Student: What is the target, and where does the binder sit?

Tutor: It is a radical SAM protein from Bacillota, or one domain of it. A 93-residue minibinder pairs with one of its strands and covers nearby hydrophobic side chains and loops. All structures and outcomes here are computed predictions, not measurements.

Student: The target sequence is MEILSIGEIWYPVITLGYGKRLGIWFQGCQKNCLNCISPEFKVKQNGKLLHIEDLEKNIPQGCIIDGLTISGGEPFDQPQGLLKLVQWFENKYNDDILIFTGYTLEELHKKNSLIIEEVLNIISVLIDGEYIEDLNSGIGLRGSSNQNIYIWKNKDKYKDVEKCSRKVQCVFLKDRLWMIGIPPK

The starting binder, our first reference, is MKSKEFLKELMRSLLAEATGDPKAYDLVSDEMVERFAKRLEKEGIKVEPDAWSGASPVELPGDPRELLRRLREAKTDDERIDAFVDFFKKLNQ

This is the structural model for those sequences.
Amino acid sequence: MEILSIGEIWYPVITLGYGKRLGIWFQGCQKNCLNCISPEFKVKQNGKLLHIEDLEKNIPQGCIIDGLTISGGEPFDQPQGLLKLVQWFENKYNDDILIFTGYTLEELHKKNSLIIEEVLNIISVLIDGEYIEDLNSGIGLRGSSNQNIYIWKNKDKYKDVEKCSRKVQCVFLKDRLWMIGIPPK
Amino acid sequence: MKSKEFLKELMRSLLAEATGDPKAYDLVSDEMVERFAKRLEKEGIKVEPDAWSGASPVELPGDPRELLRRLREAKTDDERIDAFVDFFKKLNQ
Repeated sequence: MEILSIGEIWYPVITLGYGKRLGIWFQGCQKNCLNCISPEFKVKQNGKLLHIEDLEKNIPQGCIIDGLTISGGEPFDQPQGLLKLVQWFENKYNDDILIFTGYTLEELHKKNSLIIEEVLNIISVLIDGEYIEDLNSGIGLRGSSNQNIYIWKNKDKYKDVEKCSRKVQCVFLKDRLWMIGIPPK
Repeated sequence: MKSKEFLKELMRSLLAEATGDPKAYDLVSDEMVERFAKRLEKEGIKVEPDAWSGASPVELPGDPRELLRRLREAKTDDERIDAFVDFFKKLNQ
């Protein structure tokens, strides 16, 4: 059984993709970005160790799940667990899977990993590249203009993803207030 | 200072969370947002988290329970604006 280091799991996520989505933020990142935007997800040892079956416990019974959004630290730094996650979700629910990654697509291909290539063949949307504050456009699901959006499946659903208005979602969890979403500029 | 679109989304989302009613979005007018923005500027209060990440959840530090209670009980825009200002002012201390 694959073990994942996970920072956060949330349902429903309504601000990072379309519909009511399962959100999973991976814990751990090997990249050394000068201005890391998610430092709380950088150290893999700070994550919760979960099996795929543990993820189902975070989904209320009878809920509609329109998709899966994956972000956090760096999902592709846990490629075996990531593959099992996207396979599980596709098999049980649907193929609307969106991944945010700090790597570029070119960097992912250069890793020469069959596991990574299989992940890329399964998912619907990849948003790649580091967030760069000075290139923040203020619109769409792209955080900064250097990032690319690749839509491989569900293309009509995601046709306006580069120009959609940005929304935020505030949730009260564990006596804390959390914001989820790419904020308007 | 963050844009008025950001402030509007924040106010709407917090009010809906506090009341449990998505119709609470209709309570946040452009005028209310403008008044809130002016109070923030006058008092030098920051509303954004220090390290807002694009696709990652971001915690607002502090205990929001008093904010949520005040928003739930508020009957006027003035009461709502005061609740927001008091909460974010305390976070800036």

Is the binder mutant Leu10Tyr/Leu14Met/Leu60Met better, worse or the same?

Tutor: Far worse, in the prediction. The leucines, two in helix 1 and one in the binder's strand, cover target Cys170, Leu177 and Met179. The mutant has no reliable placement, so no single replacement can be blamed.

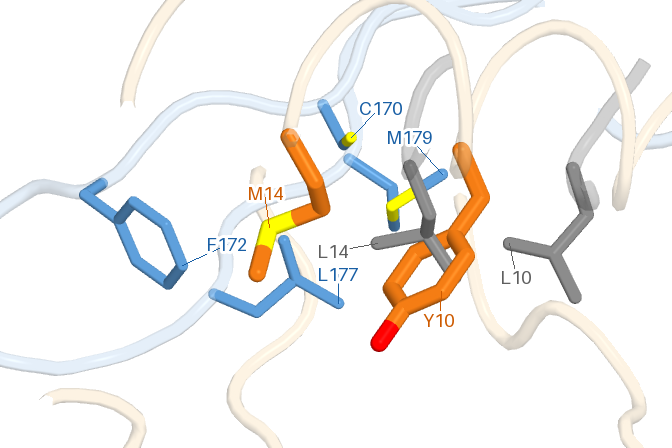
Leu10Tyr and Leu14Met near target Cys170, Leu177 and Met179, with old side chains gray, new ones orange and target residues blue. Only one of the repeated predictions is pictured each time, with dashes for its possible hydrogen bonds; the text follows the consensus of the predictions, so the two can differ.

Student: Would Leu68Lys hurt how the binder sticks?

Tutor: No, it should help, and it becomes the reference. This helix 4 position rests against target Phe172 either way, presumably now through lysine's hydrocarbon stem. Binder Ala18 gains contact with that ring as Arg65 loses it, and binder Ser13 gains a hydrogen bond to target Val168's backbone.

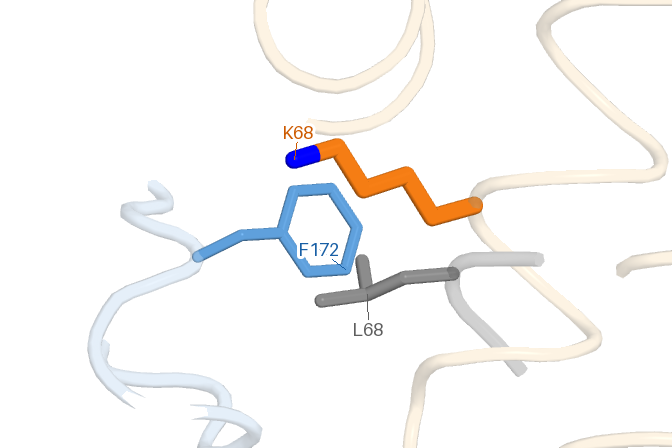
Leu68Lys beside target Phe172.

Student: How does Ser56Tyr affect recognition?

Tutor: Predicted recognition is essentially the same, so serine stays. This loop position trades a hydrogen bond to target Ser38 for packing against Ser38 and Gly72, while still touching Phe41.

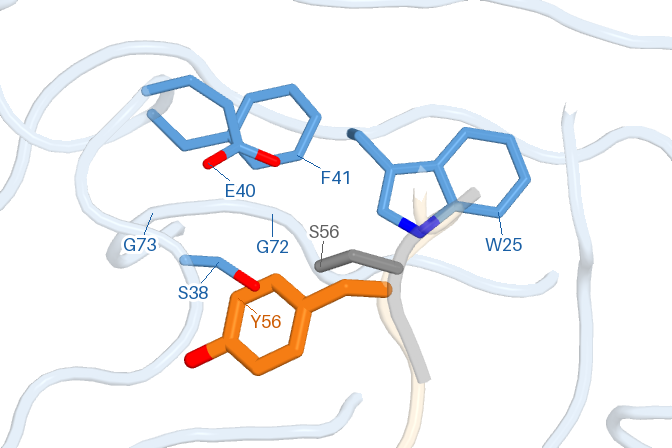
Ser56Tyr near target Ser38, Phe41 and Gly72.

Student: Characterise the effect of Ala51Asn/Val58Gly.

Tutor: Favourable: predicted binding improves, and both replacements are kept. Binder Asn51 reaches target Glu40, where alanine has no lasting contact. Binder position 58 pairs with target Met179 through its backbone, which glycine can also do. Binder Trp52 adds a hydrogen bond to target Gly181's backbone. The credit cannot be divided.

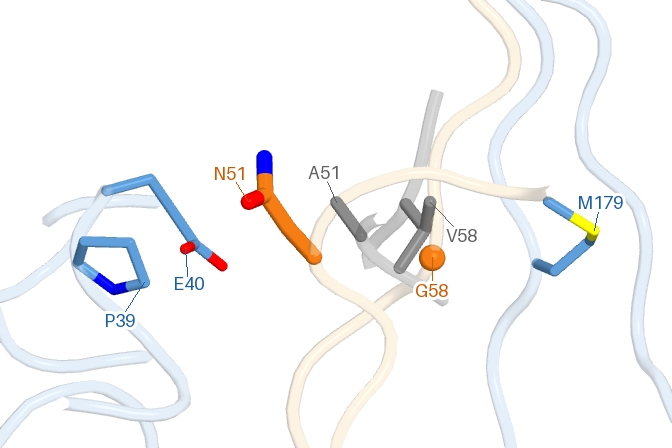
Ala51Asn/Val58Gly with target Pro39, Glu40 and Met179.

Student: Does Gly54Tyr/Gly62Ala show enhanced affinity?

Tutor: No, computed affinity is greatly diminished, and the reference stands. The binder shifts: its position 54, formerly just brushing the target, meets target Pro39 and Glu40, while its position 62 loses backbone hydrogen bonds to target Asp175 and Arg176.

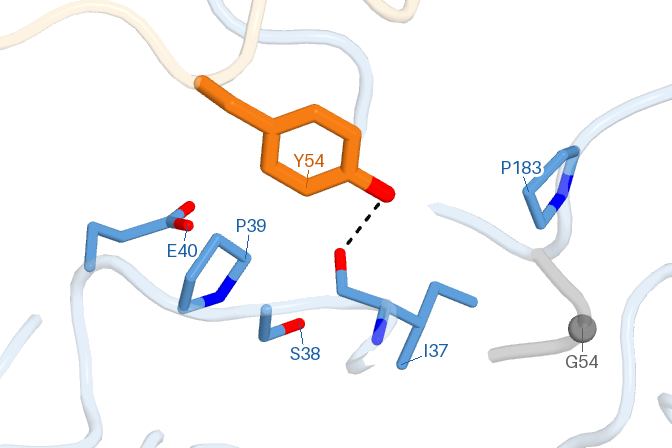
Gly54Tyr near target Pro39 and Glu40, with the reference overlaid on the mutant's pose.

Student: Is Leu10Phe/Pro57Leu/Lys68Asn better, worse or the same?

Tutor: Far worse, with no dependable complex predicted. The reference residues touch separate target patches: Leu10 meets Met179, Pro57 meets Trp25, Phe41 and Trp178, and Lys68 meets Phe172. Disturbing any of these could be responsible.

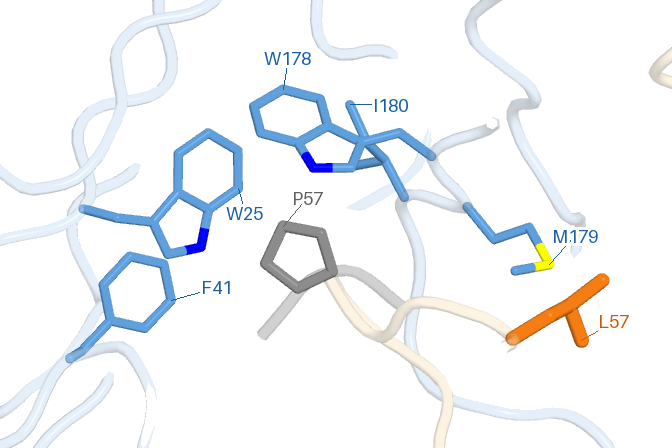
Pro57Leu overlaid on the reference pose, near target Trp25, Phe41 and Trp178.

Student: Would Leu14Ala/Glu59Ser/Leu60Phe hurt binding?

Tutor: No, it is predicted to help, giving a new reference. Binder Ala14 keeps target Cys170 but releases Phe172 and Leu177. Binder Ser59 still touches target Arg176 and Trp178, without the salt bridge to Arg176. Binder Phe60 preserves the backbone pairing and covers target Leu177 and Met179. Perhaps shrinking position 14 makes room for the ring, but no replacement is tested alone.

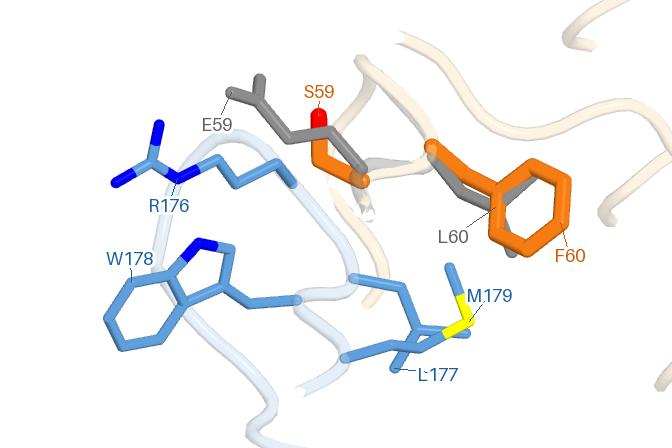
Glu59Ser and Leu60Phe along target Arg176 to Met179.

Student: What does Ala55Leu do to recognition?

Tutor: Predicted recognition suffers, so alanine stays. It fits against target Leu16 and Phe100, its backbone hydrogen bonded to Trp25. Leucine keeps Phe100 but bonds to target Ser71 and Gly72 instead, suggesting that its bulk displaces the loop.

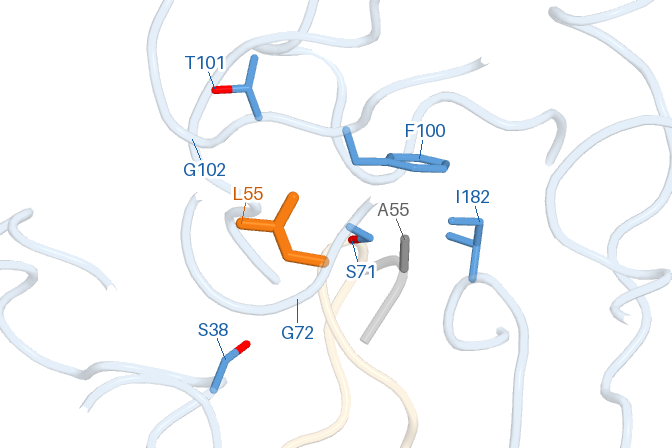
Ala55Leu near target Ser71, Gly72 and Phe100.

Student: How would you characterise Ser56His?

Tutor: Neutral: modelled binding is unaltered, and it is not adopted. Histidine keeps target Phe41 and adds a hydrogen bond to Glu40, but binder Asn51 and Pro57 lose packing on those residues, possibly cancelling the gain.

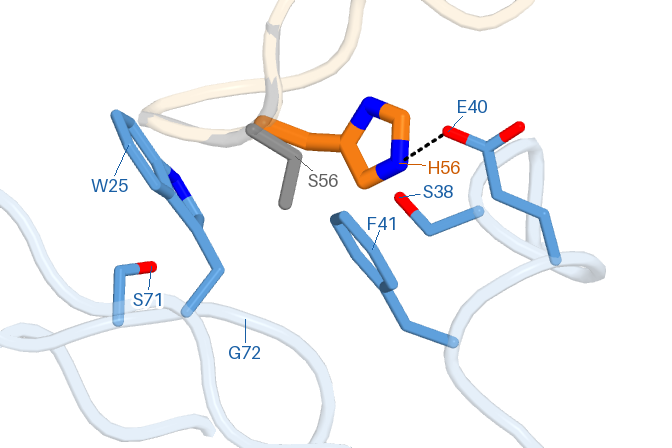
Ser56His near target Ser38, Glu40 and Phe41.

Student: Does Gly54Tyr/Pro64Ala enhance affinity?

Tutor: No, expected affinity is diminished, and neither is kept. Binder Tyr54 settles among target Ile37, Phe100, Tyr131 and Ile182. Binder Ala64 gains a backbone bond to target Asp175 but loses proline's contact with Leu173.

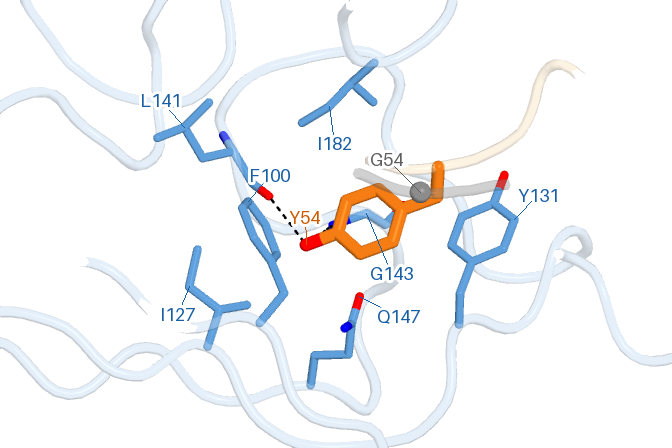
Gly54Tyr among target Phe100, Tyr131 and Ile182.

Student: Is Gly54Leu/Phe87Ile better, worse or the same?

Tutor: Far worse, as modelled. The binder moves, and its Leu54 pairs with target Leu177, which binder position 87, in helix 5, no longer steadily touches. Either replacement could drive the move.

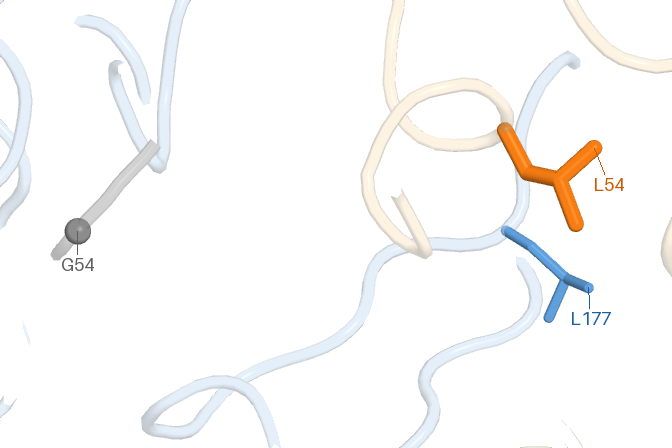
Gly54Leu beside target Leu177, with the reference overlaid on the mutant's pose.

Student: Would Gly54Tyr alone hurt?

Tutor: No, the prediction shows no real effect, so glycine stays. Tyrosine again lies against target Phe100 and Tyr131, and hydrogen bonds to Leu141, Gly143 and Gln147. The contacts don't explain why this brings no gain. The result does point to Pro64Ala as the liability in Gly54Tyr/Pro64Ala.

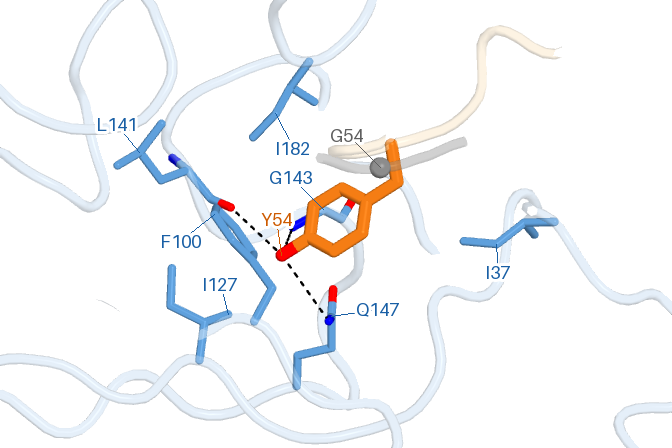
Gly54Tyr near target Phe100, Leu141, Gly143 and Gln147.

Student: How does recognition respond to Glu17Arg?

Tutor: It is predicted to suffer. Both side chains reach from helix 1 to target Phe172, and arginine adds a hydrogen bond to Cys170's backbone. However, binder Glu9 and Tyr25 lose their hold on target Lys167, so the charge reversal may carry an indirect cost.

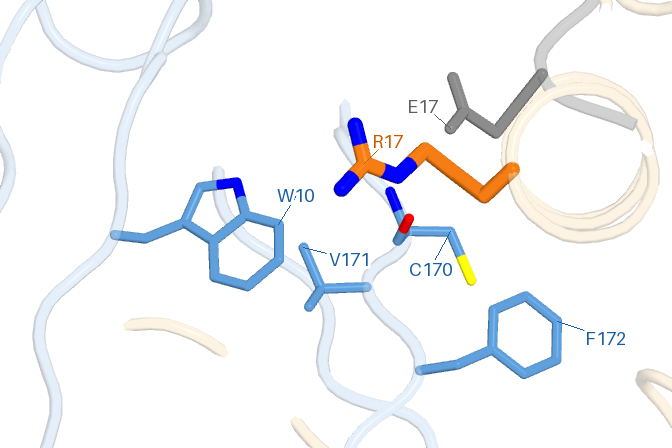
Glu17Arg near target Cys170 and Phe172.

Student: Characterise Glu5Gln/Phe87Met.

Tutor: Neutral: predicted binding is unaltered, as is the reference. Binder position 5 only grazes the target's end either way. Methionine retains phenylalanine's contact with target Leu177, plausibly because it too is long and hydrophobic.

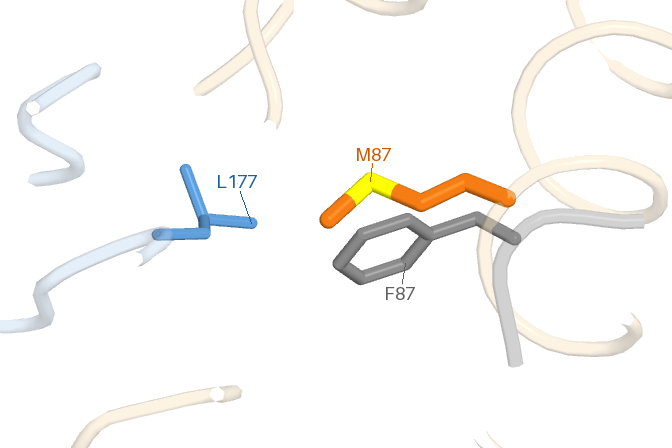
Phe87Met beside target Leu177.

Student: Does Gly62Ala alone enhance affinity?

Tutor: No, computed affinity is comparable, and glycine stays. The backbone bonds to target Asp175 and Arg176 survive. The large loss with Gly54Tyr/Gly62Ala may therefore reflect the combination, or the earlier reference it builds on.

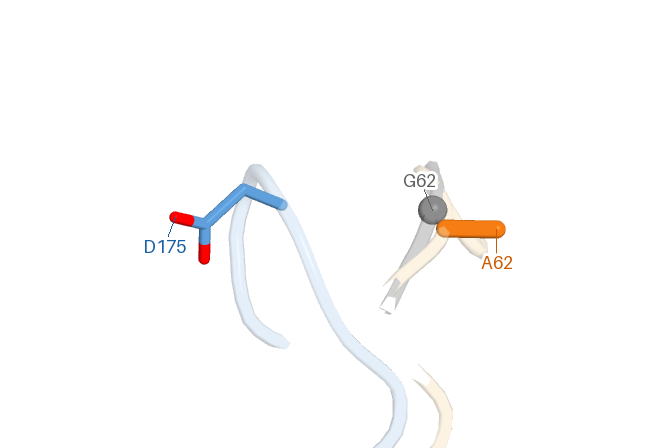
Gly62Ala beside target Asp175.

Student: Is Pro61Gly better, worse or the same?

Tutor: About the same, by prediction, and proline stays. Either residue merely skims target Asp175 and Arg176, so this strand position's side chain seems to contribute little.

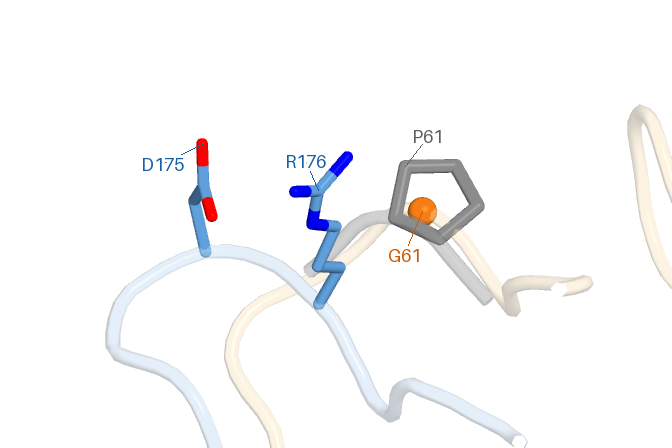
Pro61Gly near target Asp175 and Arg176.

Student: Would Glu9Asp/Ala14Arg/Phe87Tyr hurt?

Tutor: Yes, it is predicted to hurt badly, leaving no trustworthy pose. In the reference, Glu9 hydrogen bonds to target Val168's backbone, Ala14 touches target Cys170, and Phe87 covers target Leu177. Aspartate might fall short, arginine might crowd the site, or tyrosine might bury its hydroxyl, but these cannot be told apart.

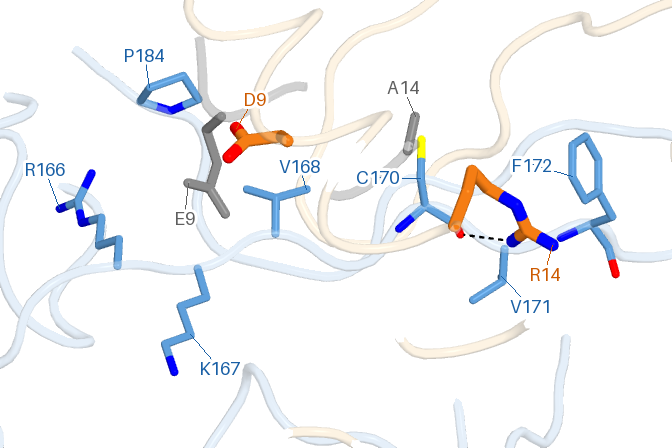
Glu9Asp and Ala14Arg near target Lys167, Val168 and Cys170.

Student: Which design is best overall?

Tutor: The one carrying Leu14Ala/Ala51Asn/Val58Gly/Glu59Ser/Leu60Phe/Leu68Lys. It has a confidently modelled interface and is predicted to bind far better than the start. Its sequence is MKSKEFLKELMRSALAEATGDPKAYDLVSDEMVERFAKRLEKEGIKVEPDNWSGASPGSFPGDPRELKRRLREAKTDDERIDAFVDFFKKLNQ

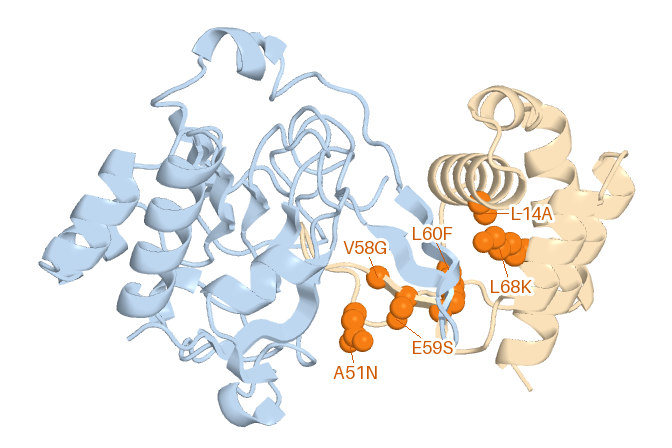
The final complex, target pale blue and binder pale orange, with side chains that differ from the start as orange spheres.

Student: What does this target want from a binder?

Tutor: The predictions favour backbone pairing from binder positions 58, 60 and 62 to the target stretch from Asp175 to Met179, with no need for a side chain at 58 or a salt bridge at 59. Around it they favour hydrophobic cover: binder Leu10, Trp52, Phe60 and Phe87 over target Leu177 and Met179, with a small Ala14 accompanying Phe60. Binder Glu17, Pro64 and Lys68 surround target Phe172, while polar binder residues Glu9, Ser13 and Asn51 supply hydrogen bonds.

They disfavour leucine's bulk at binder position 55, arginine at 17 and probably the loss of Pro64. Both mutants with an aromatic residue at 10 fare very poorly, though each carries other replacements. Larger side chains at 54 or 56 add contacts without improving predicted binding.